The target was myoglobin, the helical oxygen-storage protein of muscle. The site was a cleft lined by its hydrophobic residues, including phenylalanines, leucines and isoleucines, and bordered by histidines and charged side chains.

Target sequence: MGLSDGEWQLVLNAWGKVEADVAGHGQEVLIRLFTGHPETLEKFDKFKHLKTEAEMKASEDLKKHGNTVLTALGGILKKKGHHEAEVKHLAESHANKHKIPVKYLEFISDAIIHVLHAKHPSDFGADAQAAMSKALELFRNDMAAQYKVLGFHG

Starting design, a 65-residue minibinder with two helices joined by a loop: MSKEEREKLIKELKSLLAYYFPILFFNGAIMAGMNDDISDEEMLAILQKEKDFVEELIKKLEAMQ

Predicted structure:
Amino acid sequence: MGLSDGEWQLVLNAWGKVEADVAGHGQEVLIRLFTGHPETLEKFDKFKHLKTEAEMKASEDLKKHGNTVLTALGGILKKKGHHEAEVKHLAESHANKHKIPVKYLEFISDAIIHVLHAKHPSDFGADAQAAMSKALELFRNDMAAQYKVLGFHG
Amino acid sequence: MSKEEREKLIKELKSLLAYYFPILFFNGAIMAGMNDDISDEEMLAILQKEKDFVEELIKKLEAMQ
């Protein structure tokens, strides 16, 4: 179930706002993830020493990492939900090397939506939010399919 | 390898580059944050090397007659 061309346009327009300051958006996304879901912080060896939001805001390594994460996600979104049966099969094979808890992807998606609202309160409207949520869900469904295949090895 | 088999393989490899590698780069970025032993740059460089290998393979396949 993919997005329409109009929905992809809304997604890419919203992502254009992120691209005006990828590091700043990435920093806020990671801080939202770690403060909203403190158990996730324990999994990030590079950042688990950060005890407070103030320390997180001061960390140049966290901001740099946020830039890396959102830059990579932007690469996915710009592919407009590329297909599909053939590519999904190959993607499932490679997912075995790089396991990320699917729940963390949900938390990151929610953090992205939150940060977009917080930083763009007058021009990230309901249509853009719905389209972005749908695009992020499509991404998460692709990853969940990969992890489901892993569960069948057992 | 027949011409038809080669063209199909090229199409599949191009799809891998266009679709799977962006996902792999995102997964790698997250994993780099989870592991003190590797920087973001080192993780992405490893993945870029894998991507470059696939791109070179496509070039070799396209150069066949």
């Amino acid at each position: 179930m993919g997005l329409s061309d109009g929905e992809w346009q809304l997604v890419l327009n919203a992502w254009g706002k992120v691209e005006a300051d990828v590091a700043g958006h990435g920093q806020e996304v990671l801080i939202r993830l770690f403060t909203g879901h403190p158990e996730t912080l324990e999994k990030f060896d590079k950042f688990k020493h950060l005890k407070t939001e103030a320390e997180m805001k001061a960390s140049e390594d966290l901001k740099k990492h946020g830039n890396t994460v959102l830059t990579a996600l932007g690469g996915i979104l710009k592919k407009k939900g590329h297909h599909e049966a053939e590519v999904k099969h190959l993607a499932e094979s490679h997912a075995n090397k790089h396991k990320i808890p699917v729940k963390y992807l949900e938390f990151i998606s929610d953090a992205i939506i939150h940060v977009l609202h917080a930083k763009h309160p007058s021009d990230f409207g309901a249509d853009a939010q719905a389209a972005m949520s749908k695009a992020l869900e499509l991404f998460r469904n692709d990853m969940a399919a990969q992890y489901k295949v892993l569960g069948f090895h057992g | 390898m027949s011409k038809e088999e080669r063209e199909k393989l090229i199409k599949e490899l191009k799809s891998l580059l266009a679709y799977y590698f962006p996902i792999l780069f995102f997964n790698g970025a997250i994993m780099a944050g989870m592991n003190d032993d590797i920087s973001d740059e080192e993780m992405l460089a490893i993945l870029q090397k894998e991507k470059d290998f696939v791109e070179e393979l496509i070039k070799k396949l396209e150069a066949m007659q």

All structures and binding effects described here were inferred by computation, not observed in experiments. Each step made several replacements in the template, meaning the best binder design so far.

## Step 1

The first replacements were E12D, Y19G, P22R and D40E. Glu12 had grazed target Leu90, Tyr19 had rested on target His82 and Val87, and Pro22 on target Ile76 and Lys79. Asp40 had formed a salt bridge to target Lys46 and hydrogen bonds to target His65 and Thr68.

The variant was a much poorer predicted binder, with no reliable pose. Glycine may have loosened the helix, and the longer glutamate may have overshot its partners.

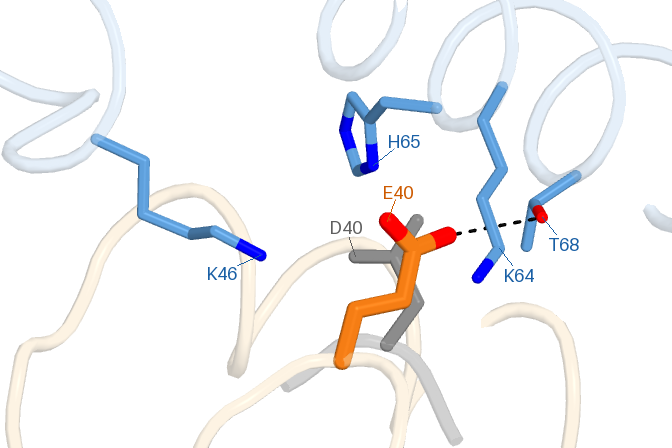
D40E beside target Lys46, His65 and Thr68, with the old side chain gray, the new one orange and target residues blue. The close-ups each come from a single predicted structure, whose polar contacts are dashed; the discussion ignores those that don't recur across predictions.

## Step 2

Next came A18Y, Y19R and I38D. Ala18 had brushed target Lys79, Tyr19 had covered target His82 and Val87, and the Ile38 backbone had hydrogen-bonded to target Lys46.

The set was computed to be strongly unfavorable, leaving the binder's placement uncertain. A flexible, charged arginine was perhaps a poor substitute for an aromatic ring.

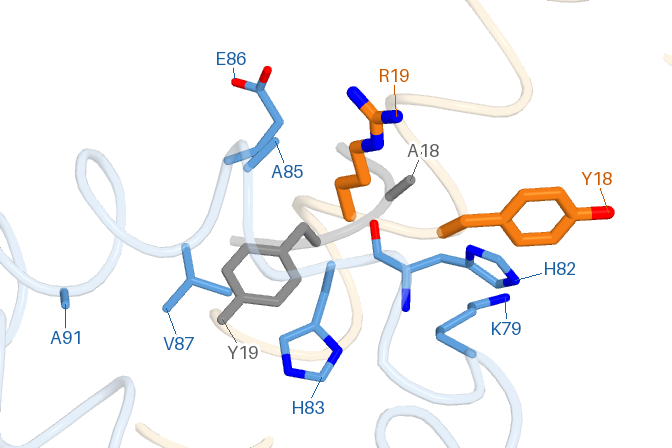
Y19R and A18Y near target Lys79, His82 and Val87.

## Step 3

N27F was combined with S39L and L44Y. Asn27 had sat against target Ile100 and Met143, Ser39 had skimmed target Lys46, and Leu44 had leaned on target Thr68.

This was a far poorer predicted binder that could not be placed with confidence. A rigid ring may have been too bulky at position 27.

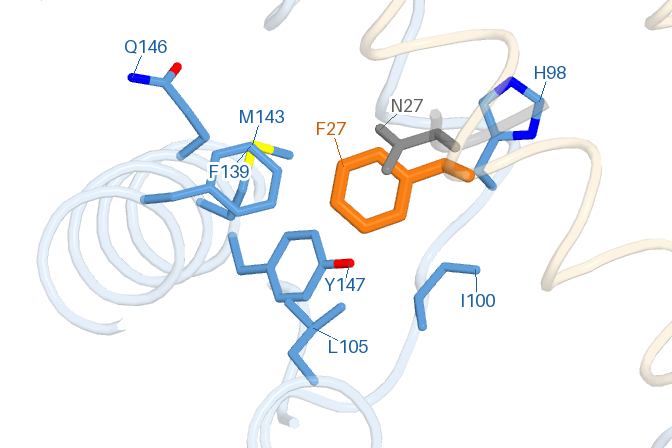
N27F among target Ile100, Met143 and Tyr147.

## Step 4

Y19Q and N27Y changed the first helix where it met target His82, Val87, Ile100 and Met143. N35Q and S39M changed loop residues that lay lightly against target Lys46.

Together they were computed to be very unfavorable, and no dependable pose emerged. Aromatic crowding at position 27 was again plausible, as was the loss of Tyr19.

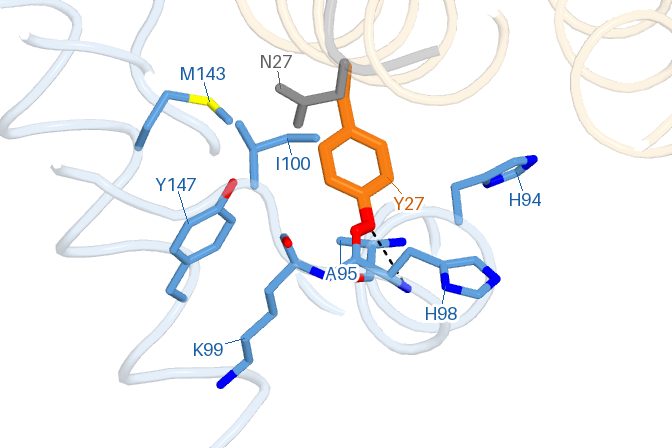
N27Y beside target His98, Ile100 and Met143.

## Step 5

L16A, F26L and L44F exchanged hydrophobic side chains. Leu16 had touched target Leu90 and Leu44 target Thr68, while Phe26 had nestled among target Val69, Ala72, Leu73, Ile76, Leu105 and Phe139.

The result was a poorer predicted binder whose position was unresolved. Leucine probably filled that broad pocket less completely than phenylalanine.

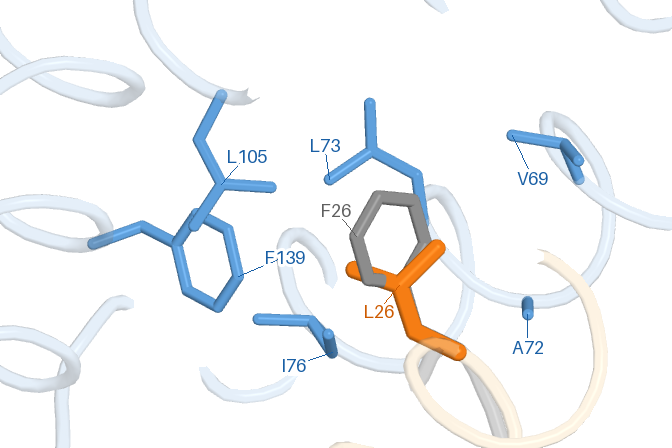
F26L among target Val69, Leu73, Ile76 and Phe139.

## Step 6

A18N, I23T and M31Q made the first helix more polar. Ala18 had grazed target Lys79, Ile23 had pressed against target Ile76 and Met143, and Met31 had just reached target Lys99 and Ile100.

The variant was a better predicted binder and became the template. Thr23 kept the old contacts and hydrogen-bonded to target Gln146, Gln31 settled on target His98, and Asn18 still only grazed target Lys79. Threonine may have helped by adding a hydroxyl while retaining a branched shape.

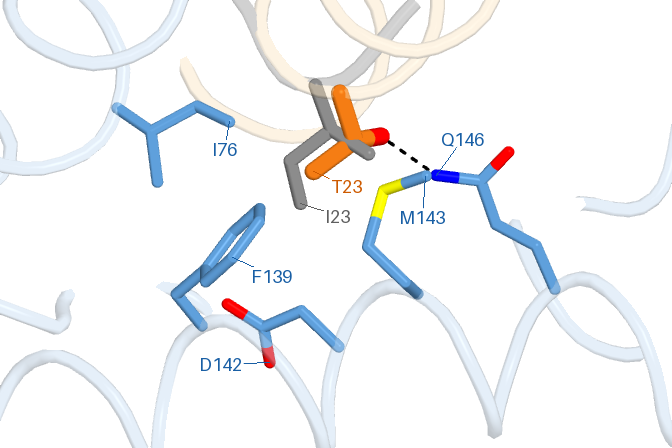
I23T beside target Ile76, Met143 and Gln146.

## Step 7

Y19Q, Q31M and A32F followed. Tyr19 had contacted target His82, His83 and Val87, Gln31 had met target His98, and the Ala32 backbone had hydrogen-bonded to target Lys46.

These replacements were computed to be highly unfavorable, with no trustworthy pose. Losing the tyrosine ring or crowding the backbone bond could have been responsible.

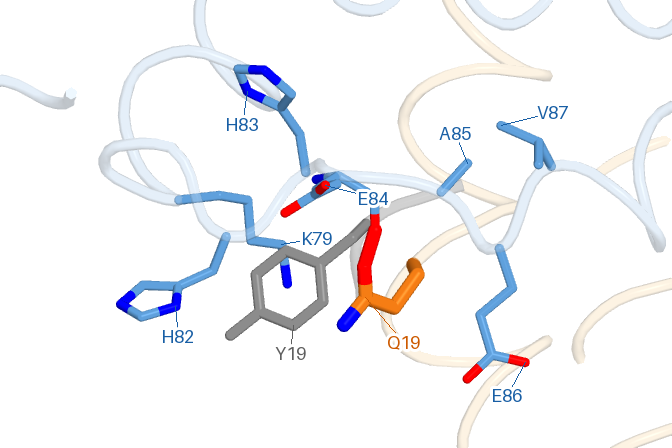
Y19Q near target His82, His83 and Val87.

## Step 8

M34W, D36E and D40S spanned the binder's loop. Met34 had lain against target Lys43, Phe44 and Tyr104, Asp36 had sat near the like-charged target Asp45, and Asp40 had engaged target Lys46, His65 and Thr68.

A much poorer predicted binder resulted, its placement unclear. Tryptophan may not have fitted where flexible methionine did, and serine could not form a salt bridge.

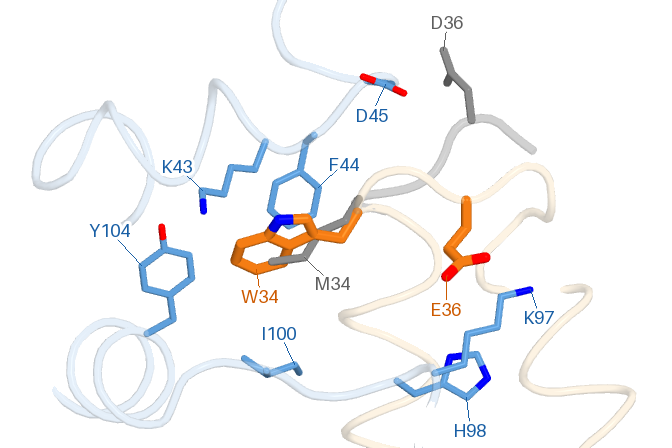
M34W and D36E beside target Lys43, Phe44, Asp45 and Tyr104.

## Step 9

K11R and Y20N accompanied D40S. Lys11 had brushed target Glu86, Tyr20 had rested on target Ala91, His94 and Gln146, and Asp40 had bonded to target Lys46, His65 and Thr68.

The combination was computed to be unfavorable. Arg11 had no lasting contact, and Ser40 scarcely reached the former partners. Asn20 hydrogen-bonded to target Gln146 and touched target Leu150, apparently too little to repay the lost ring and charge.

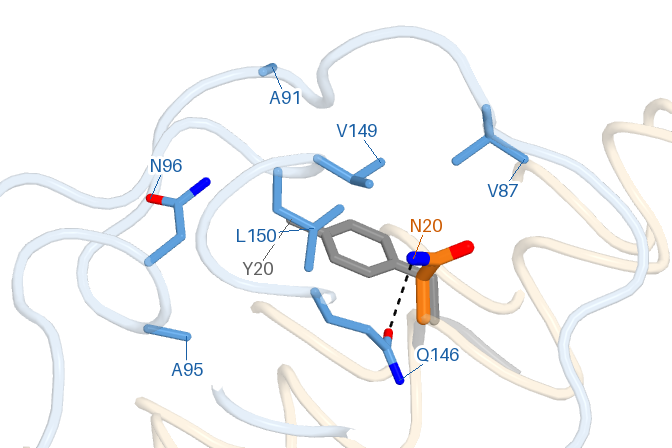
Y20N near target Ala91, Gln146 and Leu150.

## Step 10

This step made N18Y, Y20P, G33R and N35T. Asn18 and Asn35 had made only glancing contacts, Tyr20 had met target Ala91, His94 and Gln146, and Gly33 had shared a backbone hydrogen bond with target Lys46.

The variant was a far poorer predicted binder and lacked a credible pose. Proline probably disturbed the helix, and arginine may have kept the two backbones apart.

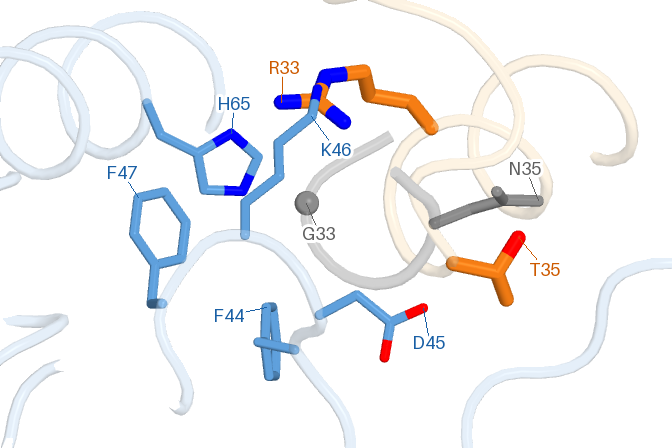
G33R and N35T, overlaid on the template's pose, near target Asp45 and Lys46.

## Step 11

L24A and L44Y replaced leucines in faint contact with target Asn96 and Thr68, respectively, while D36P removed the acid beside target Asp45.

The set was computed to be unfavorable. Ala24 and Pro36 kept similar contacts, but Tyr44 found no steady partner, and binder Asp40 stopped packing against target His65. Proline or tyrosine may have shifted the start of the second helix.

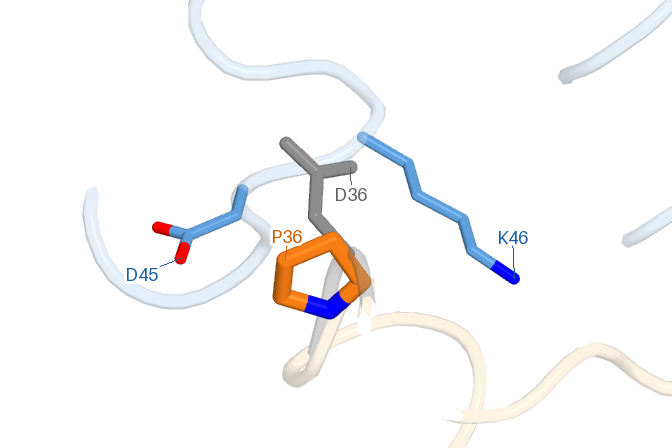
D36P beside target Asp45 and Lys46.

## Step 12

I30V, Q31H and D40T came next. Ile30 had fitted among target Phe44, Val69 and Ile100, Gln31 had touched target His98, and Asp40 had paired with target Lys46, His65 and Thr68.

This was a much poorer predicted binder with no settled pose. Valine may have left a gap, while threonine lacked the charge for the salt bridge.

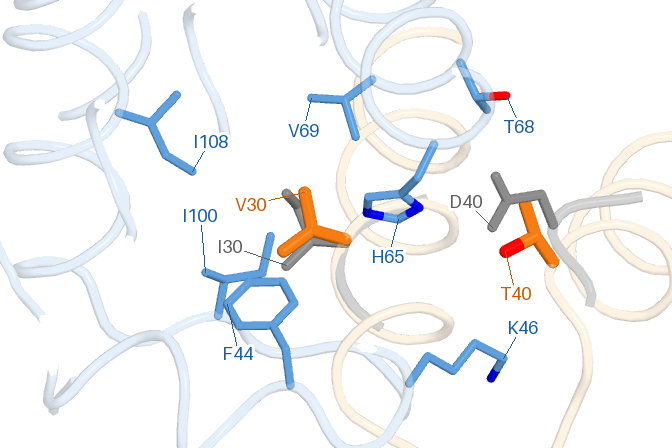
I30V and D40T near target Phe44, Lys46, His65 and Val69.

## Step 13

The replacements were L16E, L24M and N27L. Leu16 had touched target Leu90, and Leu24 had skimmed target Asn96. Asn27 had rested on target Ile100 and hydrogen-bonded to target Tyr147 and the backbone of target His98.

They were computed to be favorable and were carried forward. Leu27 contacted target His98, Ile100, Leu105 and Met143, Glu16 stayed on target Leu90, and Met24 grazed target His94 and His98. Leucine probably suited this largely nonpolar spot without the bulk of a ring. The gain came despite losing Asn27's hydrogen bonds and the one from binder Thr23 to target Gln146.

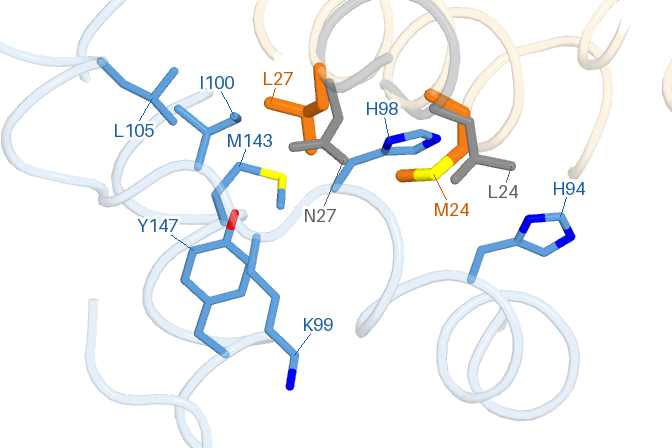
N27L and L24M among target His94, His98, Ile100 and Met143.

## Step 14

Y19N, T23M and M24L altered the first helix. Tyr19 had by now lain on target His83 and Glu84, Thr23 on target Phe139 and Met143, and Met24 lightly on target His94 and His98.

The variant was a poorer predicted binder. Met23 added target Asp142 and Leu24 met target Ala95, but Asn19 hardly reached myoglobin. The missing ring may have outweighed the new contacts.

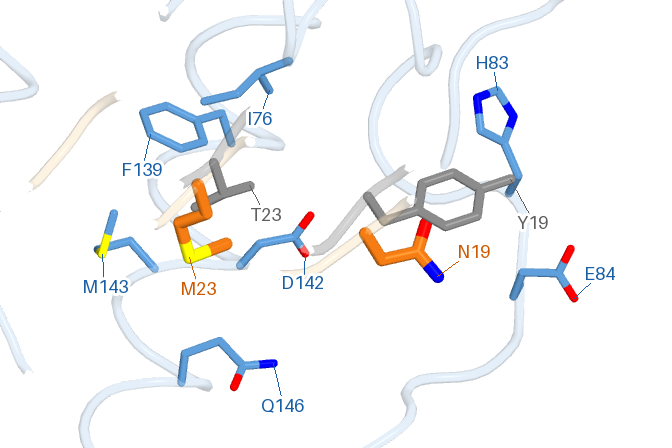
Y19N and T23M near target His83, Glu84, Phe139 and Met143.

## Step 15

S2T, D36E, L44M and F53E were made together. Ser2 and Phe53 had lacked steady target contacts, Asp36 had sat close to target Asp45, and Leu44 had leaned on target Thr68.

This better predicted binder became the template. Glu36 touched target Asp45 and Lys46, Met44 stayed on target Thr68, and Thr2 and Glu53 remained unengaged. Binder Glu16 also gained a hydrogen bond to target His94. The longer acid at position 36 may have eased charge repulsion, which would suggest that its companions caused the loss in step 8.

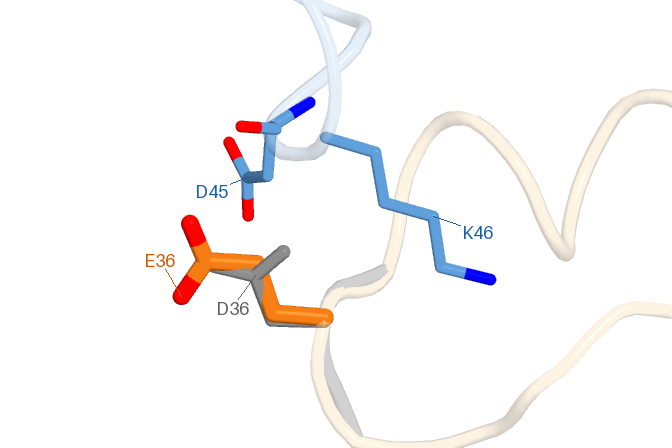
D36E beside target Asp45 and Lys46.

## Step 16

N18A, G33P and M34A followed. Asn18 had hydrogen-bonded to target Lys79, Gly33 had bonded backbone to backbone with target Asp45 and Lys46, and Met34 had contacted target Lys43, Phe44, Ile100 and Tyr104.

The trio was computed to be strongly unfavorable, and the pose was uncertain. Proline cannot donate a backbone hydrogen bond, and alanine probably left methionine's space empty.

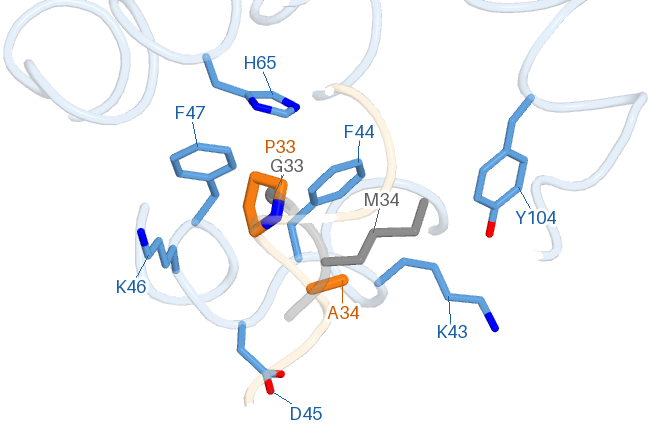
M34A and G33P near target Phe44, Asp45, Lys46 and Tyr104.

## Step 17

E16L restored a starting residue, alongside N18S and Q31K. Glu16 and Asn18 had hydrogen-bonded to target His94 and Lys79, respectively, and Gln31 had rested on target His98.

The outcome was a poorer predicted binder. Leu16 touched target His94, Ser18 only brushed target Lys79 and His82, and Lys31 moved to target Ile100. Losing both hydrogen bonds was a plausible cause.

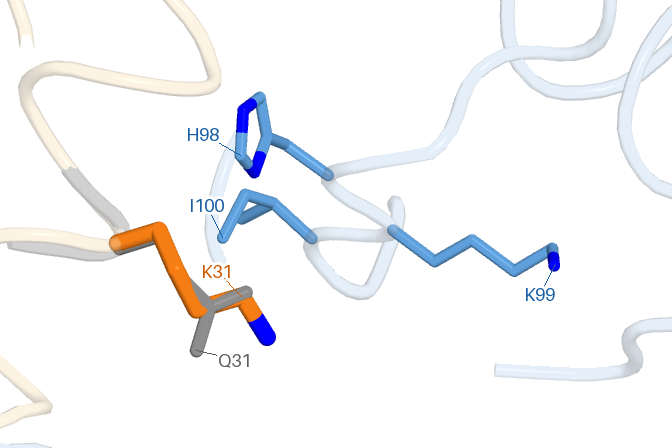
Q31K beside target His98, Lys99 and Ile100.

## Step 18

Y19A, F26Q, A29L and E41W were combined. In this template, Tyr19 had hydrogen-bonded to target Asp142 and Gln146, Phe26 had filled its hydrophobic pocket, Ala29 had met target Thr68 and Val69, and Glu41 had grazed target Lys64.

The set was computed to be very unfavorable, with no reliable placement. Polar glutamine probably suited the pocket badly, and leucine may have crowded the facing target helix.

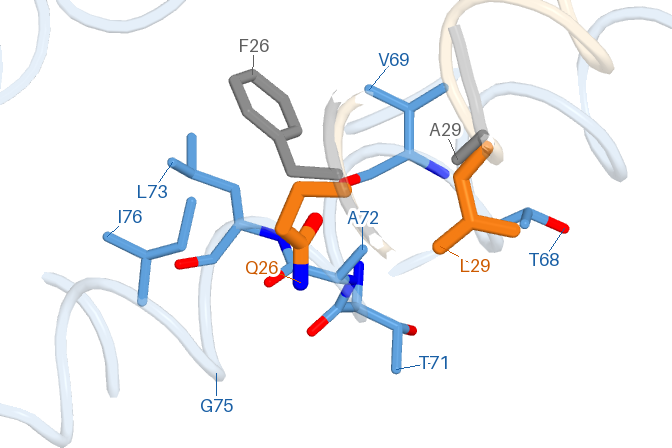
F26Q and A29L, overlaid on the template's pose, near target Thr68, Val69, Ala72 and Leu73.

## The resulting design

The best design came from step 15 and was a far better predicted binder than the start. It carried S2T, L16E, A18N, I23T, L24M, N27L, M31Q, D36E, L44M and F53E.

Final sequence: MTKEEREKLIKELKSELNYYFPTMFFLGAIQAGMNEDISDEEMMAILQKEKDEVEELIKKLEAMQ

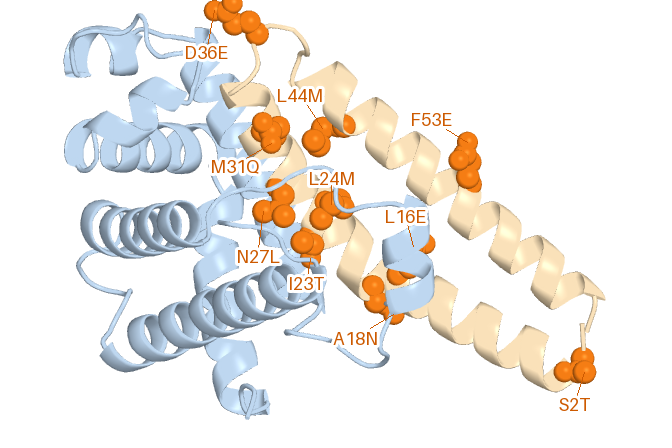
The final complex, with myoglobin pale blue, the binder pale orange and side chains that differ from the start as orange spheres.

No replacement was tested alone, so preferences at single positions remained inferences. The predictions favored a hydrophobic face on the binder's first helix: aromatic Phe26, aliphatic Leu27 and Ile30, and flexible Met34, with small Ala29, Ala32 and Gly33 where the chains came close.

Around that core, they favored tyrosines at binder positions 19 and 20, hydrogen bonding from Glu16 and Asn18, neutral polar Thr23 and Gln31, and the acids Glu36 and Asp40 beside target Lys46. They disfavored variants that replaced Tyr19 or Asp40, shrank the hydrophobic core, put aromatic rings at positions 27 or 44, or introduced proline into the first helix or loop.